Interviewer: What is the target?

Designer: A polyphosphate kinase from Flavobacteriaceae, possibly just one domain of it.

Interviewer: And the site?

Designer: A mostly helical surface where aromatic and aliphatic side chains lie among charged ones.

Interviewer: The target sequence is: MALITKKEYNRDLSWLRFNHRVLQEAADDRNPLVERLKFLAIFSSNLDEFFKVRVSEIRKIKELDKPLRKKLITKPNRLLAKIKTQVDLQQKEFGKIFYTILLPALEKEDIFFKNIHELNDEGLAFAKAYYKKSQTPF

The starting binder, a nanobody numbered sequentially along its chain, is: QVQLVESGGGLVQAGGSLRLSCAASGFTGRPMEYAWYRQAPGKEREWVAAIEGLRGDTKYADSVKGRFTISRDNAKNTVYLQMNSLKPEDTAVYYCYVYGLKDYWGQGTQVTVSA

In silico complex, binder last:
């Protein structure tokens, strides 16, 4: 049970707001460039796990008979729609931060990065591995 | 697969100190919050301390303020509880808790404070 994190009426939407704060750290030019890259990697891995765990579970509950479904989640289709809206907005913001802020800064430091459209799960794994190798305190 | 491994419990005399550790593994991202809870015999589990996952803001139960300090090491994915000026009333099983996509609980570590 969260005691510091502001509790929302819905835990999944509260979690998405937390992950939005992680994304916003990558846009904050008071953070060093390497730290902003780490925040993007954290955002991506957090969101991947959210889909694998929470969205998957909500979809399974949606397929249950109505009496069982209502005991677990009152309006699962409405919740999924709200999740999709927030995820879509955050993914657009991620792209804007990466392509308009971080890639140009990396090019100025003679660090070339593959086009993000060419990245796959291996490319995301690289970003996560770079984060884990970092010794900078966070 | 998330795993929480607690250590550092034991027997200590009143006025003494212990440091609890909780190593968290299997997270691919950042949890929203870490906390310590405790449960004394015959009582309900109660919250002790918490530390926020992004900025590291802390909060304490009134009964432990000034004596206990929660901290974390993000590189090791480890949270600590430094317990000073221990009292017999602090005797309990101490549980590590992680608030994220799910609620994750450790197995608990016994702390016994003798008079």
């Amino acid at each position: 049970m969260a005691l510091i994190t502001k509790k929302e009426y819905n835990r999944d939407l509260s979690w998405l707001r937390f992950n939005h704060r992680v994304l916003q750290e990558a846009a904050d030019d008071r953070n060093p460039l390497v730290e902003r890259l780490k925040f993007l990697a954290i955002f991506s891995s957090n969101l991947d796990e959210f889909f694998k765990v929470r969205v998957s579970e909500i979809r399974k509950i949606k397929e249950l008979d109505k009496p069982l479904r209502k005991k677990l989640i009152t309006k699962p289709n409405r919740l999924l729609a709200k999740i999709k809206t927030q995820v879509d907005l955050q993914q657009k913001e991620f792209g804007k931060i990466f392509y308009t802020i971080l890639l140009p800064a990396l090019e100025k430091e003679d660090i070339f990065f593959k086009n993000i459209h060419e990245l796959n799960d291996e490319g995301l794994a690289f970003a996560k591995a770079y984060y884990k190798k970092s010794q900078t305190p966070f | 697969q998330v795993q929480l491994v607690e250590s550092g419990g034991g027997l200590v005399q009143a006025g003494g100190s212990l440091r609890l550790s909780c190593a968290a593994s299997g997270f691919t991202g950042r949890p929203m919050e870490y906390a310590w809870y405790r449960q004394a015999p015959g009582k309900e589990r109660e919250w002790v301390a918490a530390i926020e996952g992004l900025r590291g803001d802390t909060k304490y139960a009134d009964s432990v303020k000034g004596r206990f300090t929660i901290s974390r090491d993000n590189a090791k994915n480890t949270v600590y509880l430094q317990m000073n000026s221990l009292k017999p009333e602090d005797t309990a099983v101490y549980y590590c808790y992680v608030y994220g996509l799910k609620d994750y609980w450790g197995q608990g570590t016994q702390v016994t404070v003798s008079a």

What are the outcomes based on?

Designer: Structures and binding changes alike are computed, not measured. Each step modifies the running best and is compared with it.

Interviewer: We begin with G29A+E52D+L54I+G100S. In the binder, CDR1's Gly29 grazes target Ser45 and Asn46, CDR2's Glu52 and Leu54 meet target Arg21 and its neighbours, and CDR3's Gly100 backbone bonds to target Arg11. How does predicted binding compare with the start?

Designer: It is better, making this the running best. The pose shifts: Asp52 keeps the Arg21 salt bridge, Ile54 adds target Glu25, and Ser100 has no steady contact. No single replacement can take the credit.

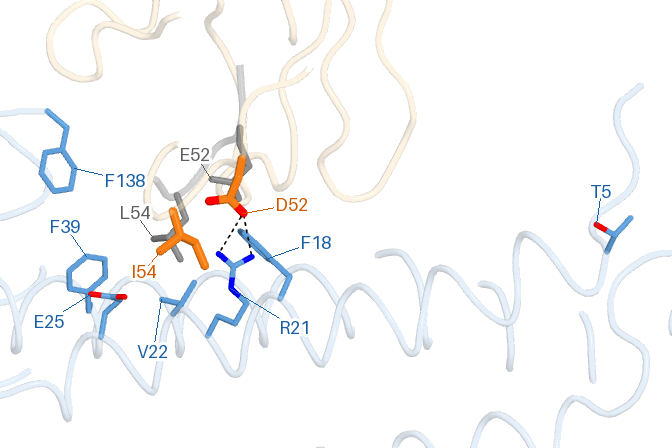
L54I and E52D near target Phe18, Arg21, Val22 and Glu25, with old side chains gray, new ones orange and target residues blue. Each close-up shows one of several predicted models, with close polar atoms joined by dashes; only those that persist from model to model count as bonds in the text.

Interviewer: Binder Asp52 pairs with target Arg21. Does D52Q make a better binder?

Designer: No, a worse one in the prediction. Neutral Gln52 finds no stable partner, and binder Arg55 now lies near Arg21. The acid probably both grips that arginine and offsets the repulsion.

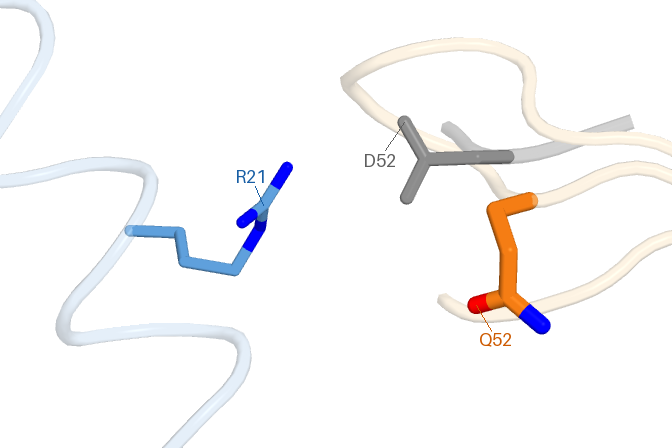
D52Q beside target Arg21.

Interviewer: Next is M32D+I54H+Y99W+D103E. Binder Met32 rests on target Trp15 and Phe18, Ile54 on Phe18 and Val22, while Tyr99 and Asp103 engage Arg11. Is association disrupted?

Designer: Yes, severely, with no reliable pose predicted. Polar groups may suit those greasy surfaces poorly, but the four effects cannot be separated.

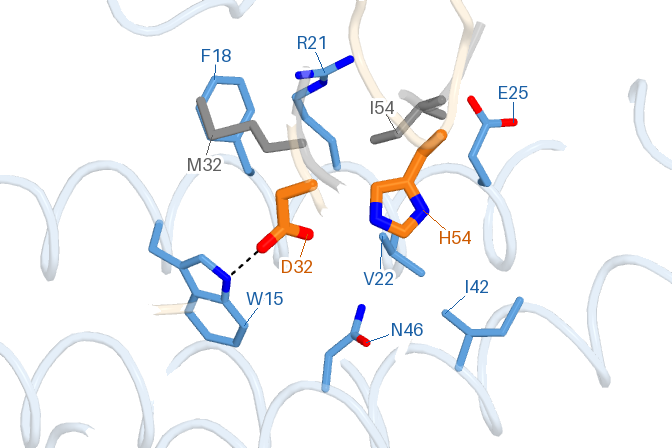
I54H and M32D around target Trp15, Phe18, Arg21 and Val22.

Interviewer: Binder Ala29 skims target Asn46 and Glu49, Arg55 pairs with target Glu25 and Asp28, and Tyr97 and Tyr99 meet Arg11. Does A29K+R55F+Y97R+Y99K reduce affinity?

Designer: Yes, predicted affinity falls sharply, and the binder's placement is uncertain. Removing salt bridges while bringing two positive charges toward Arg11 is a plausible cause.

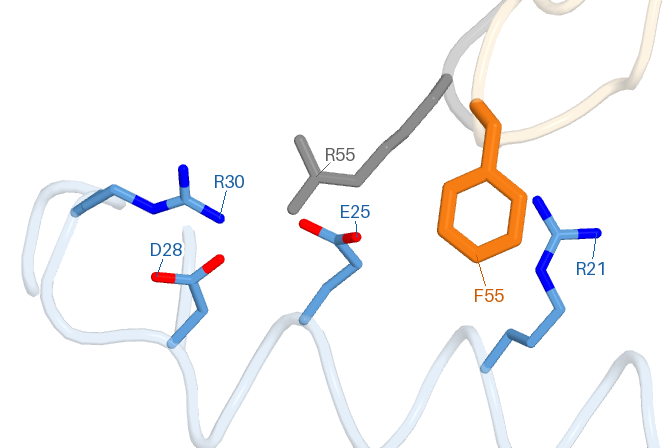
R55F, laid onto the earlier pose, near target Arg21, Glu25, Asp28 and Arg30.

Interviewer: Binder Thr28 hydrogen-bonds to target Glu49, Tyr97 does so to Arg11, and Arg55 has its two acidic partners. How does T28M+R55Y+Y97F compare with the running best?

Designer: It is predicted to bind worse. Met28 still touches Glu49, Tyr55 leans on target Arg21, and Phe97 only brushes Arg11. The new contacts apparently don't repay the lost polar bonds.

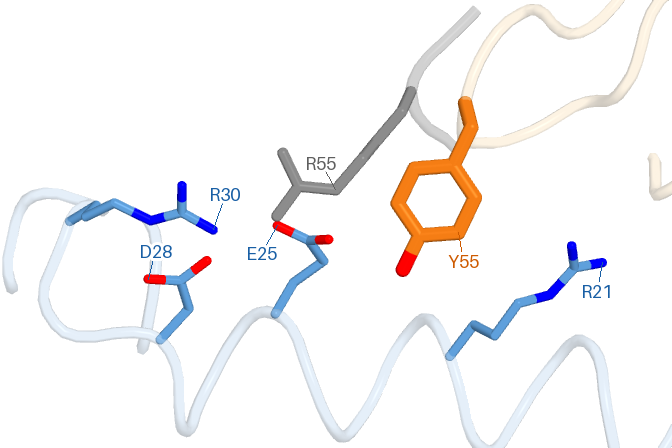
R55Y among target Arg21, Glu25, Asp28 and Arg30.

Interviewer: Binder Asp52, Ile54 and Arg55 cover the patch around target Arg21 and Glu25, and Tyr99 lies against Arg11. Does D52K+I54F+R55Y+Y99R improve the binder?

Designer: No, the prediction is far worse, without a trustworthy pose. Lys52 and Arg99 would each face a target arginine, so repulsion may contribute.

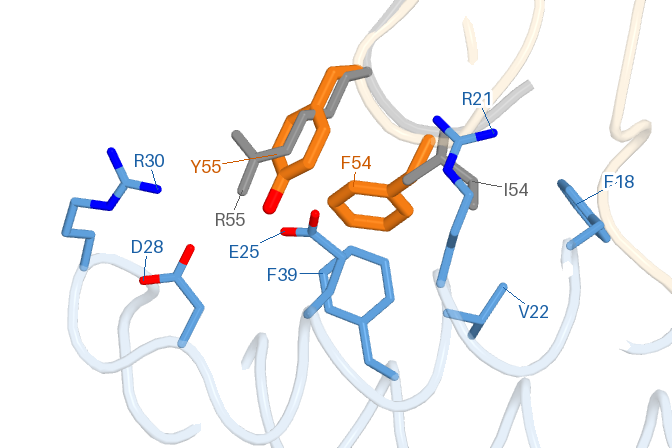
I54F and R55Y, laid onto the earlier pose, near target Phe18, Arg21, Val22 and Glu25.

Interviewer: Binder Lys102, in CDR3, hardly reaches target Val53. Does K102R disrupt association?

Designer: No, predicted association is about the same, so Lys102 stays. Arg102 gains a salt bridge to target Glu57, but a pair at the edge may add little, since water competes for both charges.

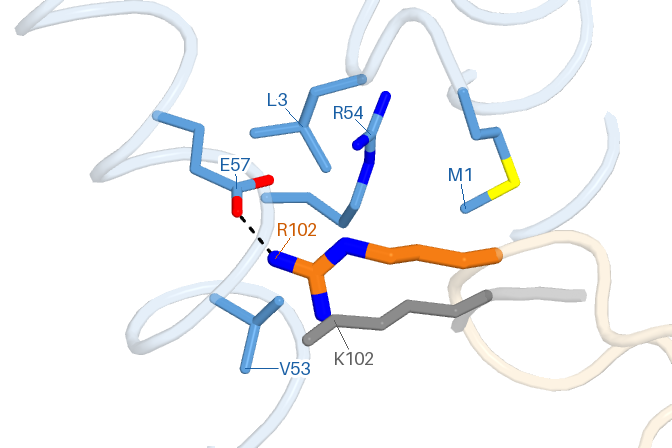
K102R near target Val53, Arg54 and Glu57.

Interviewer: Binder Arg30 lies on target Ile42, its backbone bonded to Asn46. Binder Pro31 grazes Phe18, and Tyr99 meets Arg11. Does R30H+P31G+Y99F lower affinity?

Designer: Yes, greatly, by prediction, and no convincing complex emerges. Exchanging rigid proline for flexible glycine may loosen CDR1, though that replacement isn't isolated.

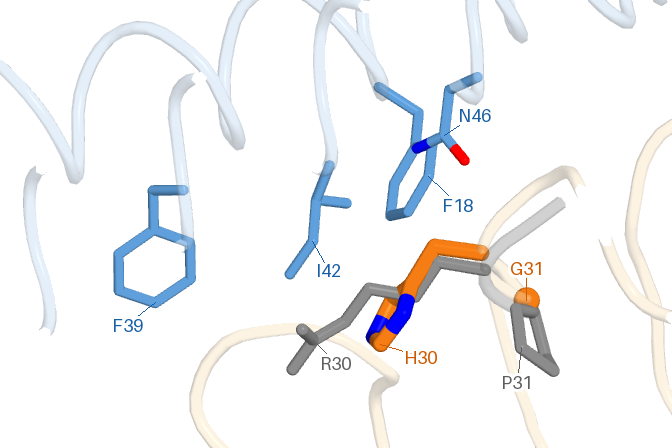
R30H and P31G near target Phe18, Phe39, Ile42 and Asn46.

Interviewer: R30N+D52R+R55V+Y99Q changes the binder residues facing target Ile42, Arg21, Glu25 and Arg11, respectively. How does binding compare?

Designer: It is computed to be far worse, with the pose unresolved. Both CDR2 charge pairings are removed and Arg52 would confront Arg21, which could explain much of it.

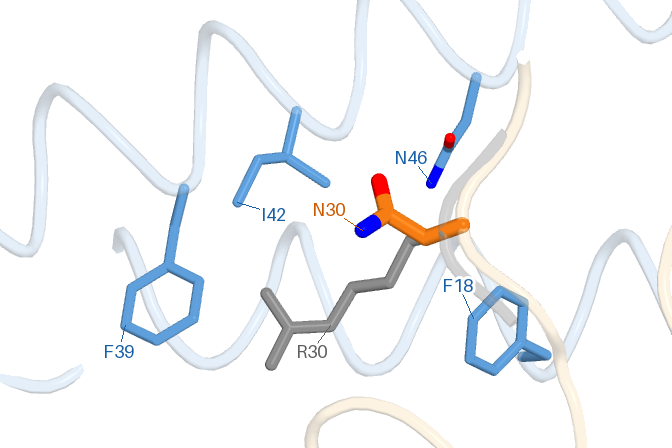
R30N near target Phe18, Phe39, Ile42 and Asn46.

Interviewer: Binder Thr28 and Ala29 sit by target Glu49, and Met32 against Trp15 and Phe18. Does T28K+A29H+M32W make a better binder?

Designer: No, a much worse one in the model, with no dependable placement. All three side chains grow, so crowding somewhere along CDR1 is possible.

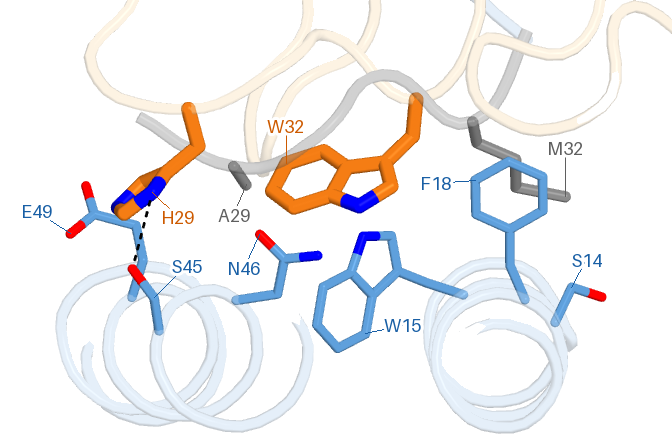
M32W and A29H near target Trp15, Phe18, Asn46 and Glu49.

Interviewer: Binder Arg30 touches target Ile42, Leu101 nestles among Trp15, Glu49, Phe50 and Val53, and Asp103 pairs with Arg11. Does R30S+L101R+D103E disrupt association?

Designer: Yes, the predicted loss is large, and no firm pose remains. A charge in Leu101's largely hydrophobic pocket is one suspect.

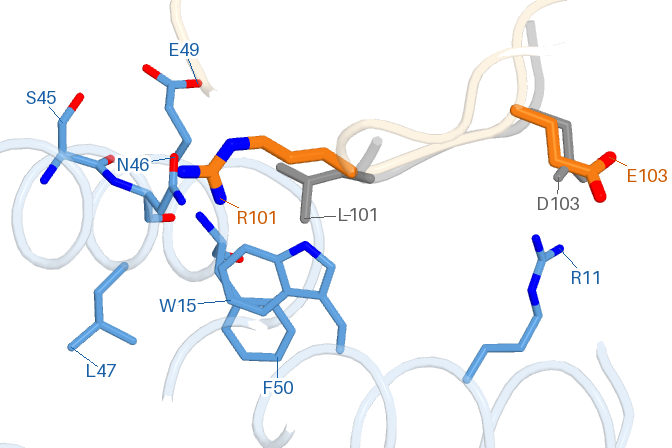
L101R and D103E, laid onto the earlier pose, near target Arg11, Trp15, Glu49 and Phe50.

Interviewer: Binder Arg30 still contacts target Ile42 and Asn46. Does R30L reduce affinity?

Designer: No, predicted affinity rises, and this becomes the running best. Leu30 keeps Ile42 and the backbone bond to Asn46, and adds target Phe18. A branched hydrocarbon likely suits this nonpolar patch better than a charged side chain.

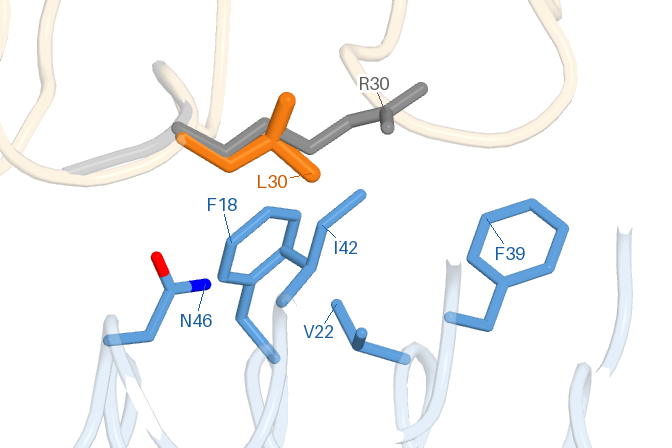
R30L near target Phe18, Phe39, Ile42 and Asn46.

Interviewer: Binder Arg55 pairs with target Glu25 and Asp28, Tyr97 and Tyr99 meet Arg11, and Leu101 fills its pocket beside Trp15. How does R55K+Y97D+Y99F+L101Y compare with the running best?

Designer: It is expected to bind worse. In a shifted pose, Tyr101 stays in the pocket and bonds to target Glu49, and Phe99 keeps Arg11. But Asp97 has no lasting contact, and Lys55 loses the salt bridges and approaches target Arg21. Those losses may outweigh the gains.

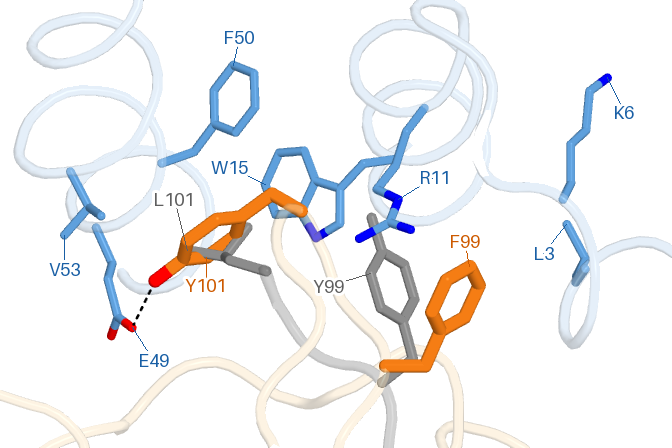
L101Y and Y99F near target Arg11, Trp15, Glu49 and Phe50.

Interviewer: Binder Ala29 now rests against target Glu49. Does A29K improve the binder?

Designer: No, it is predicted to be far worse. Lys29 hydrogen-bonds to target Ser45, but the pose moves, binder Thr28 loses Glu49, and Leu30 loses its backbone bond to Asn46. A long side chain seems to displace the loop, even with an opposite charge nearby.

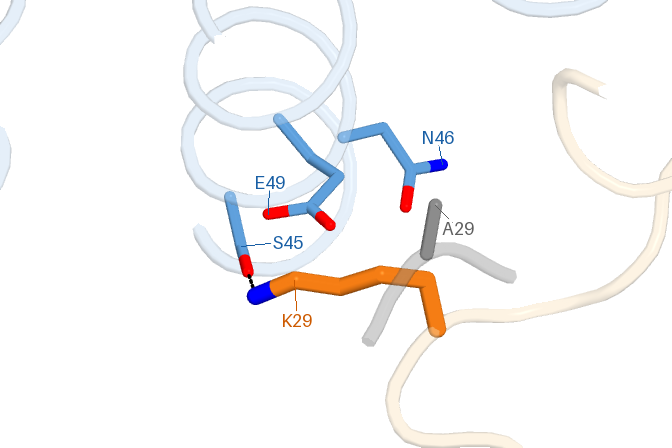
A29K beside target Ser45, Asn46 and Glu49.

Interviewer: Binder Thr28 bonds to target Glu49, Met32 touches Phe18, and Ser100 has no steady partner. Does T28K+M32F+S100G disrupt association?

Designer: No, predicted association is promoted, and all three carry into the running best. Lys28 lies against Glu49, while Phe32 spreads across target Trp15, Phe18, Asn19 and Val22. The backbones of Gly100 and Leu101 bond to Arg11, though binder Tyr97 lets go of it. Broader packing and a more pliable CDR3 may both help.

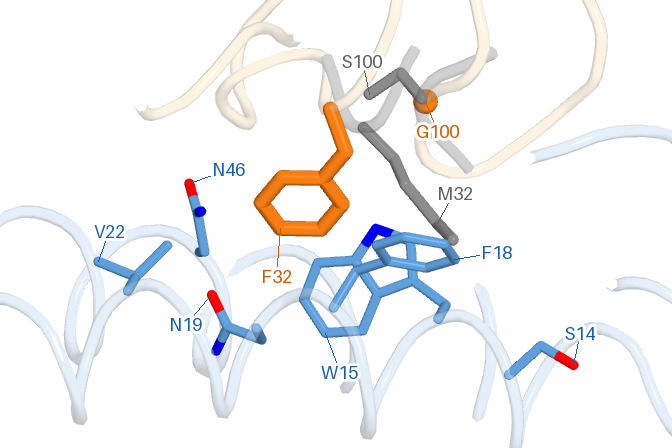
M32F and S100G near target Trp15, Phe18, Asn19 and Val22.

Interviewer: Binder Phe27 has no regular contact, Ala29 sits against target Asn46 and Glu49, and Tyr99 covers Arg11 and Phe18. Does F27L+A29V+Y99N reduce affinity?

Designer: Yes, predicted affinity drops steeply. Leu27 stays unengaged and Val29 keeps the same partners. Asn99 bonds to Arg11 but gives up the ring's packing, and binder Phe32 loses target Val22. The missing ring may matter, as may altered loop shape.

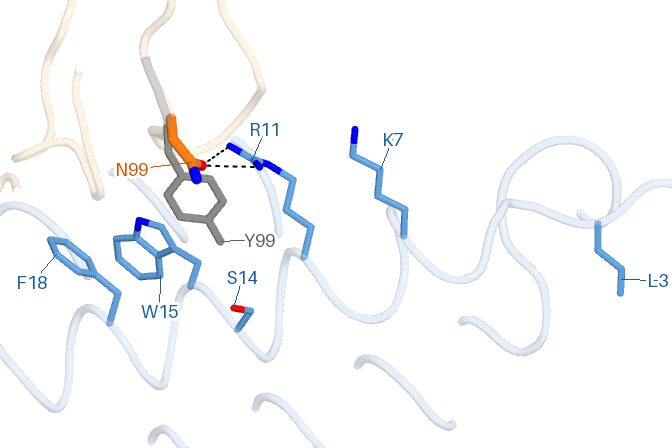
Y99N near target Arg11, Trp15 and Phe18.

Interviewer: Binder Leu101 contacts target Trp15, Glu49, Phe50, Val53 and Arg54, with its backbone bonded to Arg11. How does L101D compare?

Designer: Predicted binding is far worse, and no credible pose forms. Burying an acid among hydrophobic groups, next to Glu49, is probably costly.

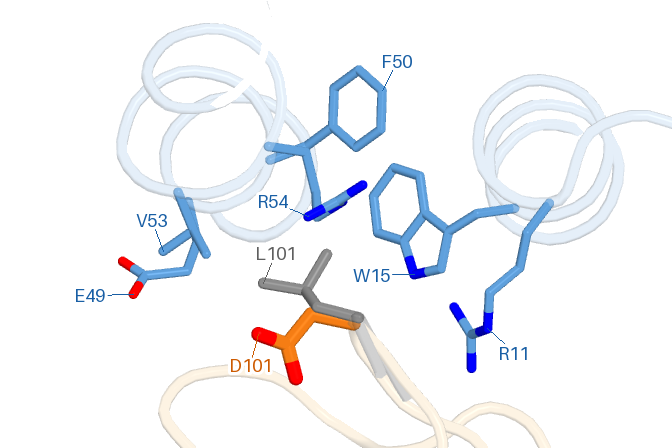
L101D, laid onto the earlier pose, among target Trp15, Glu49, Phe50 and Val53.

Interviewer: Binder Lys28 and Ala29 lie against target Glu49, Asp52 pairs with Arg21, and Ile54 touches Arg21, Val22 and Glu25. Does K28T+A29G+D52E+I54L make a better binder?

Designer: No, a far worse one by prediction. These restore the starting residues. Thr28 and Gly29 lose Glu49, although Glu52 keeps its salt bridge and Leu54 adds target Phe18 and Phe39. CDR1 may be seated less well, but the contacts don't fully explain so large a drop.

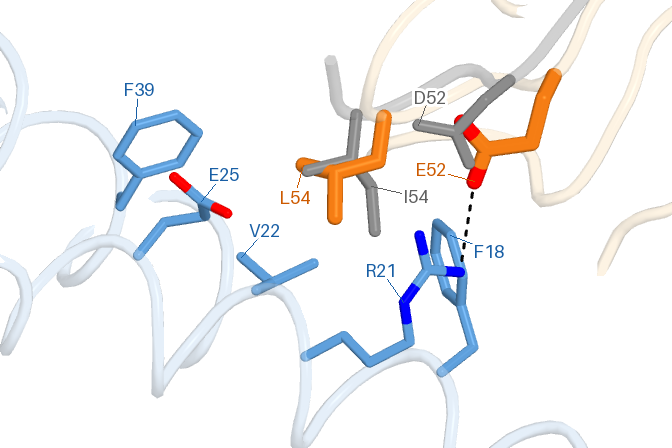
I54L and D52E near target Phe18, Arg21, Val22, Glu25 and Phe39.

Interviewer: Which design is best overall?

Designer: The one carrying T28K+G29A+R30L+M32F+E52D+L54I. It is predicted to bind far better than the start, with a confidently modelled interface.

Its sequence is: QVQLVESGGGLVQAGGSLRLSCAASGFKALPFEYAWYRQAPGKEREWVAAIDGIRGDTKYADSVKGRFTISRDNAKNTVYLQMNSLKPEDTAVYYCYVYGLKDYWGQGTQVTVSA

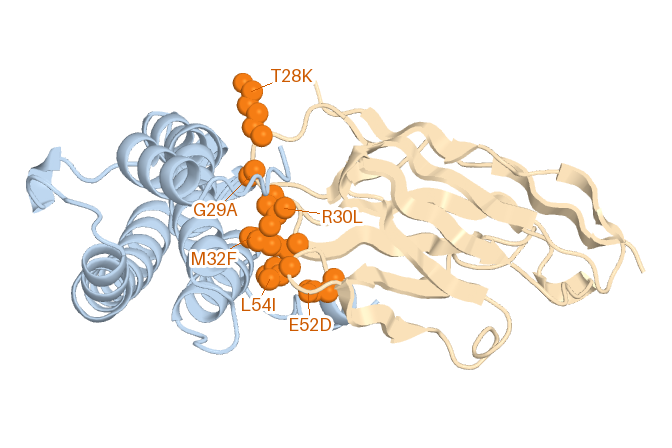
The whole final complex, with the target pale blue, the binder pale orange and side chains that differ from the start as orange spheres.

Interviewer: What does this target want from a binder?

Designer: The predictions favor hydrophobic side chains in the middle: binder Leu30 on target Ile42, Phe32 across Trp15 and Phe18, and Leu101 in the pocket by Phe50 and Val53. Position 29 does best small, as alanine beside target Asn46 and Glu49.

Around these, they favor matched charges, with binder Asp52 at target Arg21, Arg55 at Glu25, and Asp103 at Lys7 and Arg11. Target Arg11 also takes Tyr99's ring and backbone bonds from binder positions 100 to 102. The support is clearest for positions 29, 30, 52 and 101, where single replacements change the outcome. Lys28, Phe32, Ile54 and Gly100 arrive only in combinations.

The predictions argue against charge at 101, a long side chain at 29 and losing the acid at 52, and more tentatively against positive charges facing the target's arginines.